# Reading a nanobody interface, one design at a time

The target is a response regulator from a Planctomycetota bacterium, possibly just one domain of it.

Target sequence: MNESARQSVVLVIEDDSESTSQCTPLVEALGATCYRVSTLEDAESVLVQNAPDVVIVDYSLPDGSGIDLISLIRQAPEHRNTPILLLTGEIHPNELERAVMMGIYAFLARPFSPEEFTKLVSAAIAEEAQRVRNDESK

Starting nanobody, numbered sequentially along the chain: DVQLVESGGGLVQPGGSLRLSCAASESNFSNYNWAWYRQGPGEQRELVAVILYIGQTFYADSVKGRFTISRDNAKNMVYLLMSNLRPEDTAVYYCNRIGSDPWGQGTQVTVSS

All structures and binding outcomes here are computer predictions, not measurements.

## The CDR2 and CDR3 loops

Q: Say we put isoleucine in place of Gln56. This CDR2 residue rests against the target's Ala106 and Phe107 and hydrogen-bonds to the Phe107 backbone. Gain, loss, or no real change in predicted binding?

A: A large loss. The model no longer places the binder with confidence. Isoleucine's side chain cannot hydrogen-bond, so it may give up an anchor on the target's strand. The starting design remains the baseline.

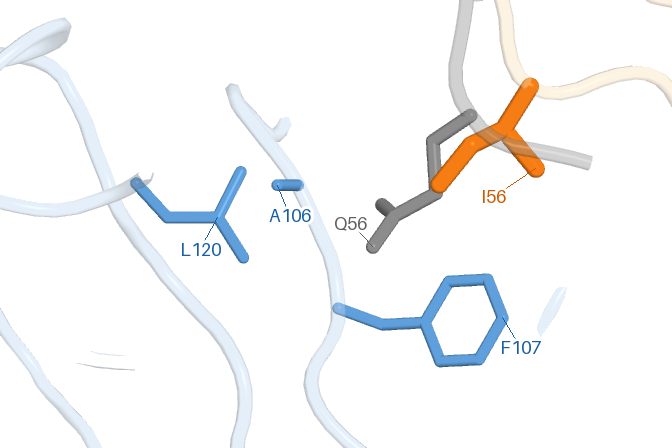
Isoleucine in place of Gln56 near target Ala106, Phe107 and Leu120, with the old side chain gray, the new one orange and target residues blue. Dashes in these pictures mark polar contacts in a single prediction; some don't hold up in repeat predictions, and the text doesn't count them.

Q: Gly99, in CDR3, only grazes the target's Met101. Is a design with leucine in place of Gly99 predicted to be a stronger binder?

A: No, it is predicted to be much weaker, and no reliable pose emerges. Glycine takes little space and permits unusual backbone angles, and the loop may need either property. We keep the baseline.

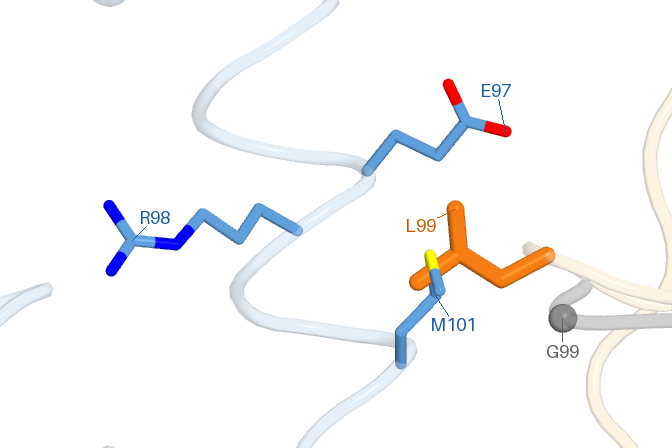
Leucine in place of Gly99, laid onto the earlier pose beside target Glu97, Arg98 and Met101.

Q: Is the binder improved by aspartate in place of that same Gly99, with its faint contact to target Met101?

A: It appears not; predicted binding worsens sharply, and the pose is again uncertain. A smaller, charged side chain fails as the greasy one does, which suggests that losing glycine is itself the problem. The swap is dropped.

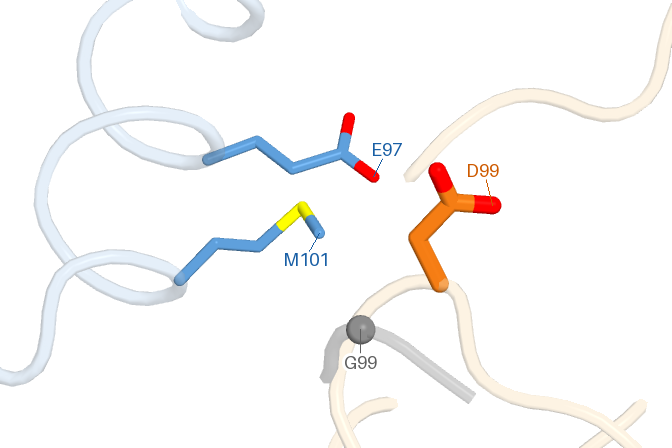
Aspartate in place of Gly99, with target Glu97 and Met101.

Q: Tyr53, in CDR2, lies against the target's Tyr105 and Glu127 and hydrogen-bonds to the latter. Is predicted binding diminished with arginine in place of Tyr53?

A: No; it is enhanced. Arg53 gives up the Tyr105 contact but forms a salt bridge with Glu127, and the binder's Val50 now meets target Val100. Pairing opposite charges probably suits this spot better than a neutral hydrogen bond does. This design becomes the baseline.

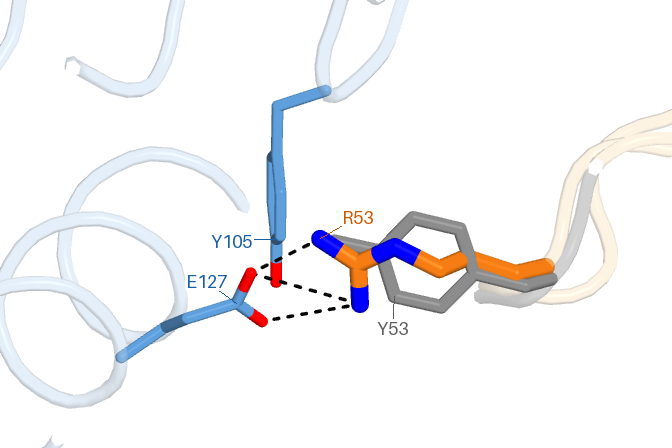
Arginine in place of Tyr53, with target Tyr105 and Glu127.

Q: Say we engineer lysine in place of Gly99, which still just brushes target Met101. Gain, loss, or no real change in predicted binding?

A: A large loss. Lys99 reaches the target's Met102 but also comes close to its Arg74, another positive charge. Repulsion may add to the cost, though the trouble shared by all three replacements is more likely the missing glycine. The baseline stands.

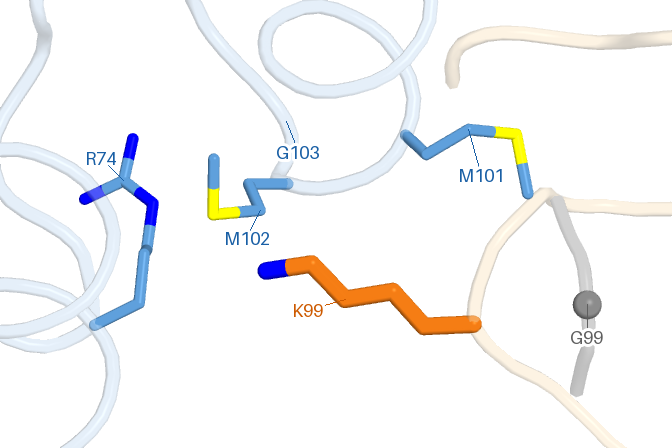
Lysine in place of Gly99, with the old binder laid onto the new pose near target Arg74, Met101, Met102 and Gly103.

## Facing the target's helix

Q: The next design has alanine in place of Phe58 and leucine in place of Ile98. Phe58, in CDR2, covers target Pro93, Leu96 and Phe107, while Ile98, in CDR3, sits against target Val100 and Met101. Is this predicted to be a stronger binder?

A: No, it is predicted to be weaker. Ala58 only skims target Ile91 and Leu96, and Leu98 keeps Val100 but loses Met101. The binder's Val50 also trades target Val100 for Leu96. Thinner hydrophobic packing is a plausible cause, but we cannot divide the blame between the swaps. Neither is kept.

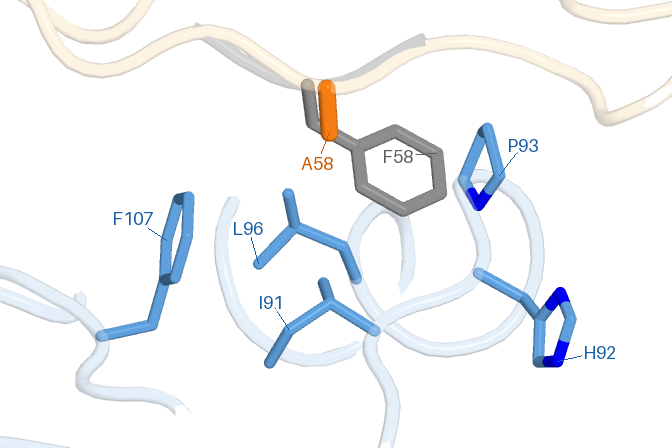
Alanine in place of Phe58, with target Ile91, His92, Pro93, Leu96 and Phe107.

Q: Is the binder improved by threonine in place of Phe58 alone, the ring that spans target Pro93, Leu96 and Phe107?

A: It appears not; predicted binding worsens. Of those three partners, Thr58 holds only Leu96, and the binder's Gln56 loses touch with target Ala106. A short, partly polar side chain seems unable to cover this broad nonpolar patch. Phe58 stays.

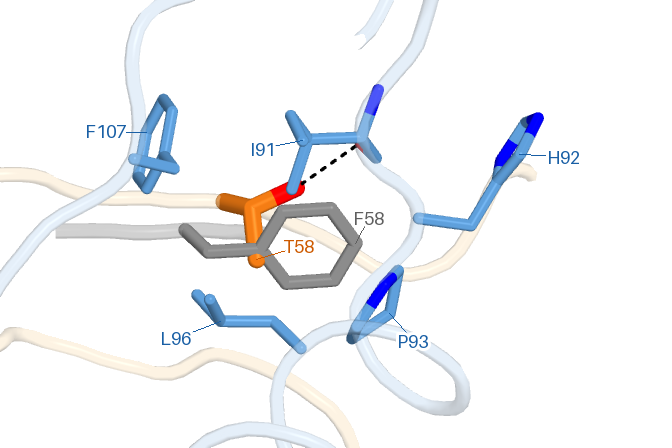
Threonine in place of Phe58, with target Ile91, His92, Pro93, Leu96 and Phe107.

Q: Ile98 leans on the target's Val100 and Met101. Is predicted binding diminished with phenylalanine in place of Ile98?

A: Yes, diminished. Phe98 keeps both contacts and adds target Glu97, but the binder's Phe58 comes away from target Pro93. The rigid ring may nudge the binder out of its seat, so touching more at one position need not help the whole. We return to the baseline.

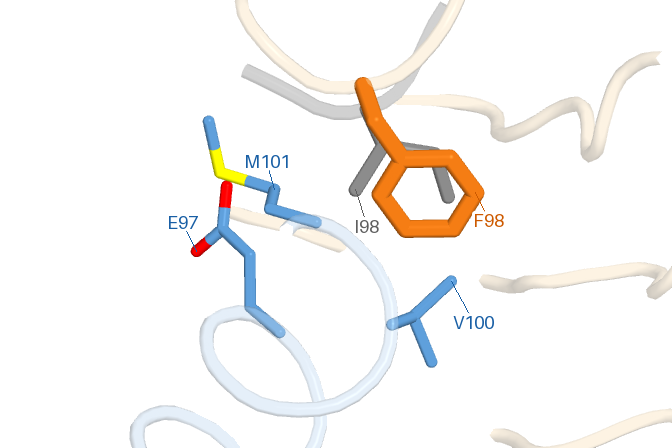
Phenylalanine in place of Ile98, with target Glu97, Val100 and Met101.

Q: Say we try arginine in place of Ile98, the same neighbor of target Val100 and Met101. Gain, loss, or no real change in predicted binding?

A: A gain. Arg98 itself hardly touches Met101, and the new contacts appear in CDR1. There, Asn33 hydrogen-bonds to the backbone of target Val100 and Ile104, and Ala35 settles against Met101. Perhaps a flexible, water-friendly side chain can move aside and let CDR1 come closer. The new baseline carries Arg53 and Arg98.

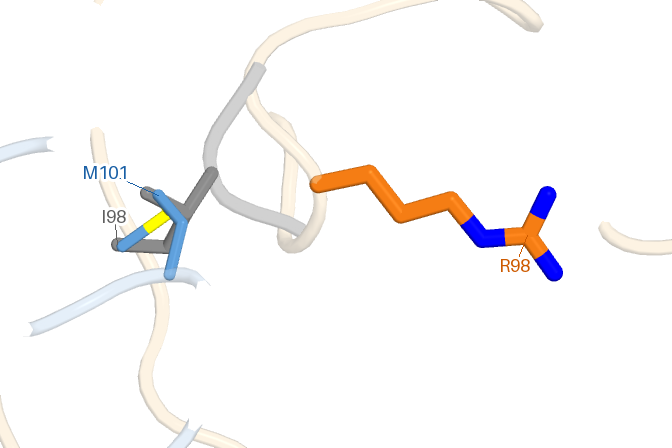
Arginine in place of Ile98, with the old binder laid onto the new pose beside target Met101.

Q: In this baseline, Phe58 rests on target Pro93 and Leu96. Is a design with glycine in place of Phe58 predicted to be a stronger binder?

A: No, it is predicted to be far weaker. The binder shifts position, leaving Gly58 in marginal contact with target Glu97, Val100 and Met101. As with the other small replacements, the likely cost is the lost ring, which may help hold the pose. The baseline is unchanged.

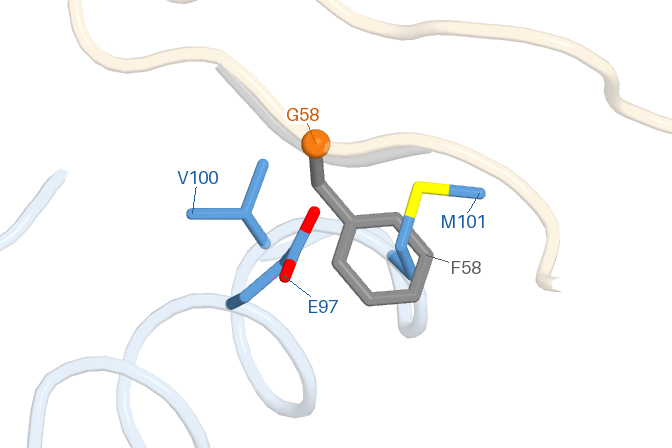
Glycine in place of Phe58, with the old binder laid onto the new pose near target Glu97, Val100 and Met101.

## Around the target's Met101

Q: Ala35, in CDR1, presses on target Met101, which Arg97 in CDR3 only brushes. Is the binder improved by glycine in place of Ala35 together with tyrosine in place of Arg97?

A: It appears so; predicted binding improves. Both new residues make only slight contact with Met101, while the binder's Val50 now packs against it. The methionine may have found a better fit, but the contacts explain little, and neither swap can be credited alone. Both join the baseline.

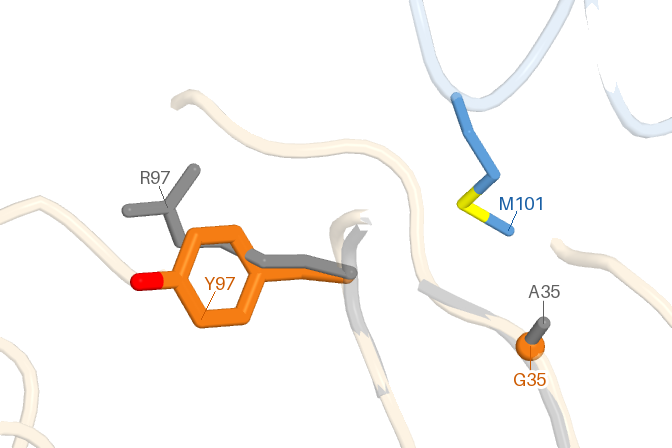
Glycine in place of Ala35 and tyrosine in place of Arg97, with target Met101.

Q: The binder's Arg98 has just a glancing contact with target Met101. Is predicted binding diminished with isoleucine in place of Arg98, restoring the starting residue?

A: Yes, greatly diminished. Ile98 lies against target Val100, but Asn33 loses its hydrogen bond to that residue's backbone. The binder's Val50 also leaves target Met101, and its Phe58 leaves target Pro93. This supports the idea that position 98 affects how the rest of the binder sits. Arg98 stays.

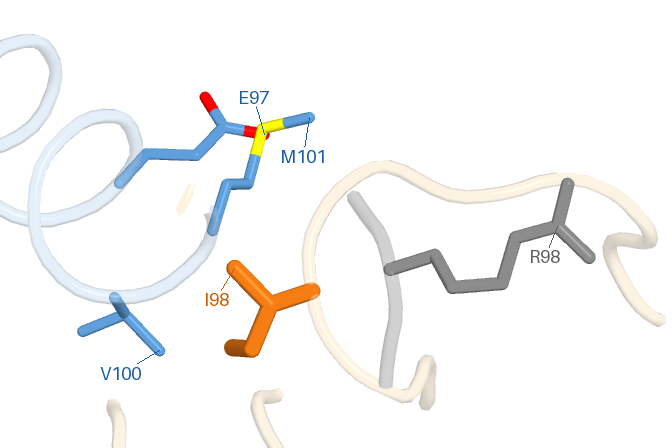
Isoleucine in place of Arg98, with the old binder laid onto the new pose near target Glu97, Val100 and Met101.

## Along the target's strand

Q: Say we combine histidine in place of Ile54 with proline in place of Gly99. Ile54, in CDR2, lies along target Tyr105 and Ala106, and Gly99 grazes target Glu97 and Met101. Gain, loss, or no real change in predicted binding?

A: A large loss. His54 keeps both contacts and adds a hydrogen bond to the Tyr105 backbone, while Pro99 packs against Met101, so the contacts do not explain it. Rigid proline is a suspect, given the other Gly99 designs, but histidine is never tested alone. Both swaps are discarded.

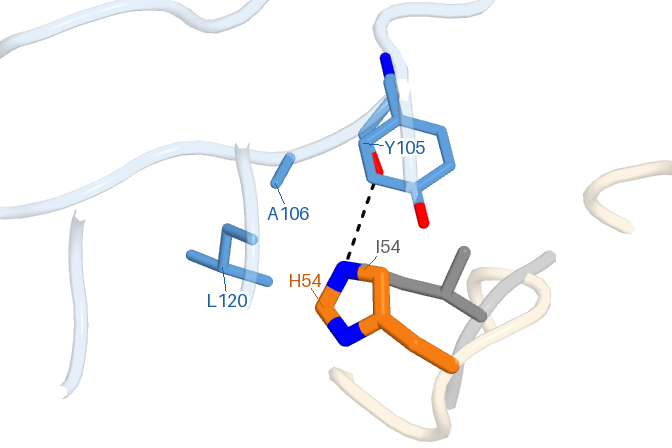
Histidine in place of Ile54, with target Tyr105, Ala106 and Leu120.

Q: Gln56 still contacts target Ala106 and Phe107, with its hydrogen bond to the Phe107 backbone. Is a design with arginine in place of Gln56 predicted to be a stronger binder?

A: No, it is predicted to be much weaker, with no dependable pose. Arginine can donate hydrogen bonds, but it is longer and charged, and may not fit where glutamine meets the strand. The baseline holds.

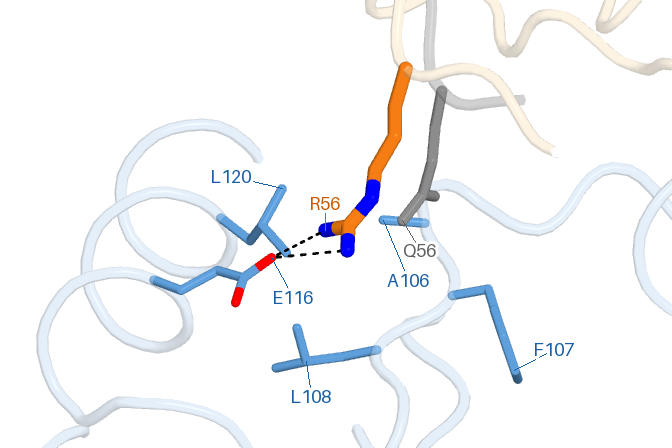
Arginine in place of Gln56, with target Ala106, Phe107, Leu108, Glu116 and Leu120.

Q: Is the binder improved by glutamate in place of Gln56, at that same contact with target Ala106 and Phe107?

A: It appears not; predicted binding falls steeply, and the model cannot settle on a pose. Glutamate has nearly glutamine's shape, but it is charged and its side chain cannot donate a hydrogen bond. Together, the three replacements suggest a need for a neutral amide of this length. Gln56 is retained.

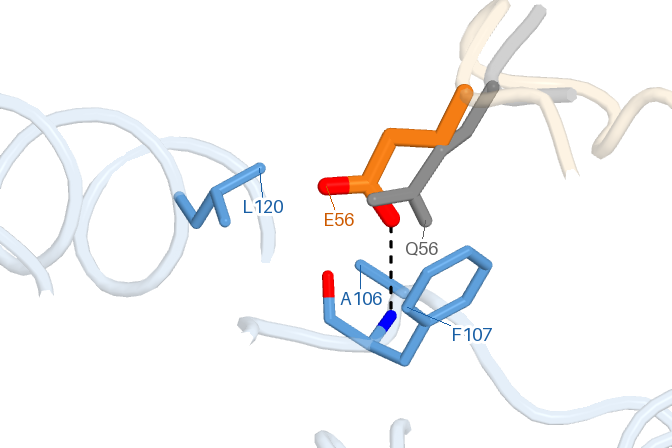
Glutamate in place of Gln56, with target Ala106, Phe107 and Leu120.

Q: Leu52, in CDR2, nestles among target Val100, Ala106 and Phe107. Is predicted binding diminished with methionine in place of Leu52?

A: Yes, and by a lot. Met52 keeps all three contacts and adds target Ile104, but the binder's Val50 loses target Met101. The longer, floppier chain may fit less snugly than branched leucine, though the contacts hardly account for so large a drop. Leu52 remains.

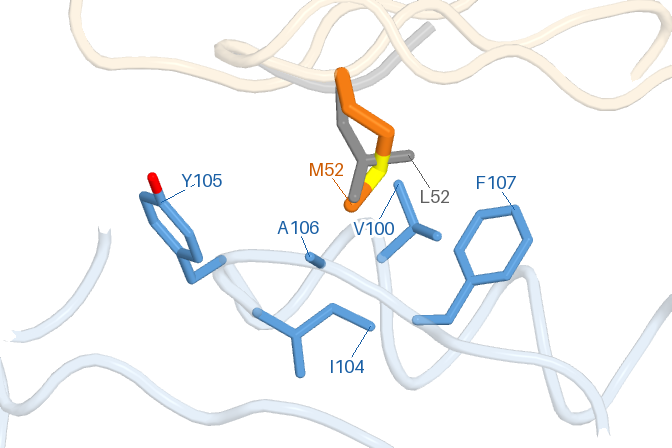
Methionine in place of Leu52, with target Val100, Ile104, Tyr105, Ala106 and Phe107.

## What this target wants

The best design carries Gly35, Arg53, Tyr97 and Arg98. It is predicted to bind far better than the starting nanobody, with a confidently modelled interface.

Final sequence: DVQLVESGGGLVQPGGSLRLSCAASESNFSNYNWGWYRQGPGEQRELVAVILRIGQTFYADSVKGRFTISRDNAKNMVYLLMSNLRPEDTAVYYCNYRGSDPWGQGTQVTVSS

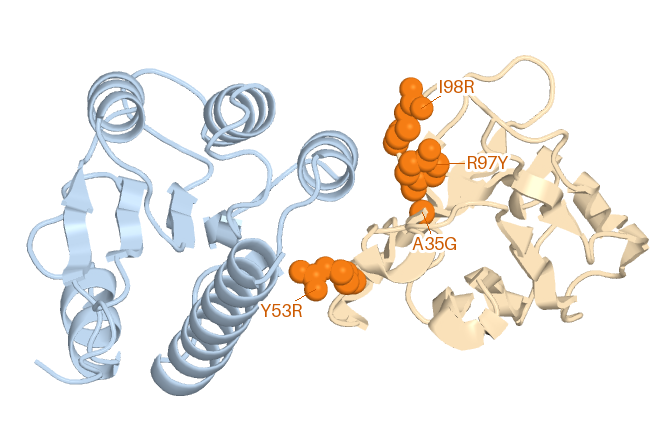
The final complex, with the target pale blue, the binder pale orange and the side chains that differ from the start as orange spheres.

The predictions favor a well-fitted hydrophobic center. The binder's Phe58 supplies a large ring over target Pro93, Leu96 and Phe107, and branched Leu52 fits among target Val100, Ala106 and Phe107. Beside them, the binder's Val50 meets target Val100 and Met101, and its Ile54 meets target Tyr105 and Ala106.

Around that center, they favor precise polar partners: neutral Gln56 for the target's Phe107 backbone and positive Arg53 for its Glu127. The binder's Asn33 also hydrogen-bonds to the backbone of target Val100 and Ile104, and framework Tyr37 to target Glu97, though neither is varied here.

Near target Met101, the model prefers a binder with arginine at 98, glycine at 99, and Gly35 and Tyr97 as a pair. It disfavors shrinking Phe58, lengthening Leu52, replacing Gln56 or Gly99, and putting the hydrophobic residues tried at 98. Above all, it favors swaps that leave the whole binder well seated, even when the new side chain itself touches little.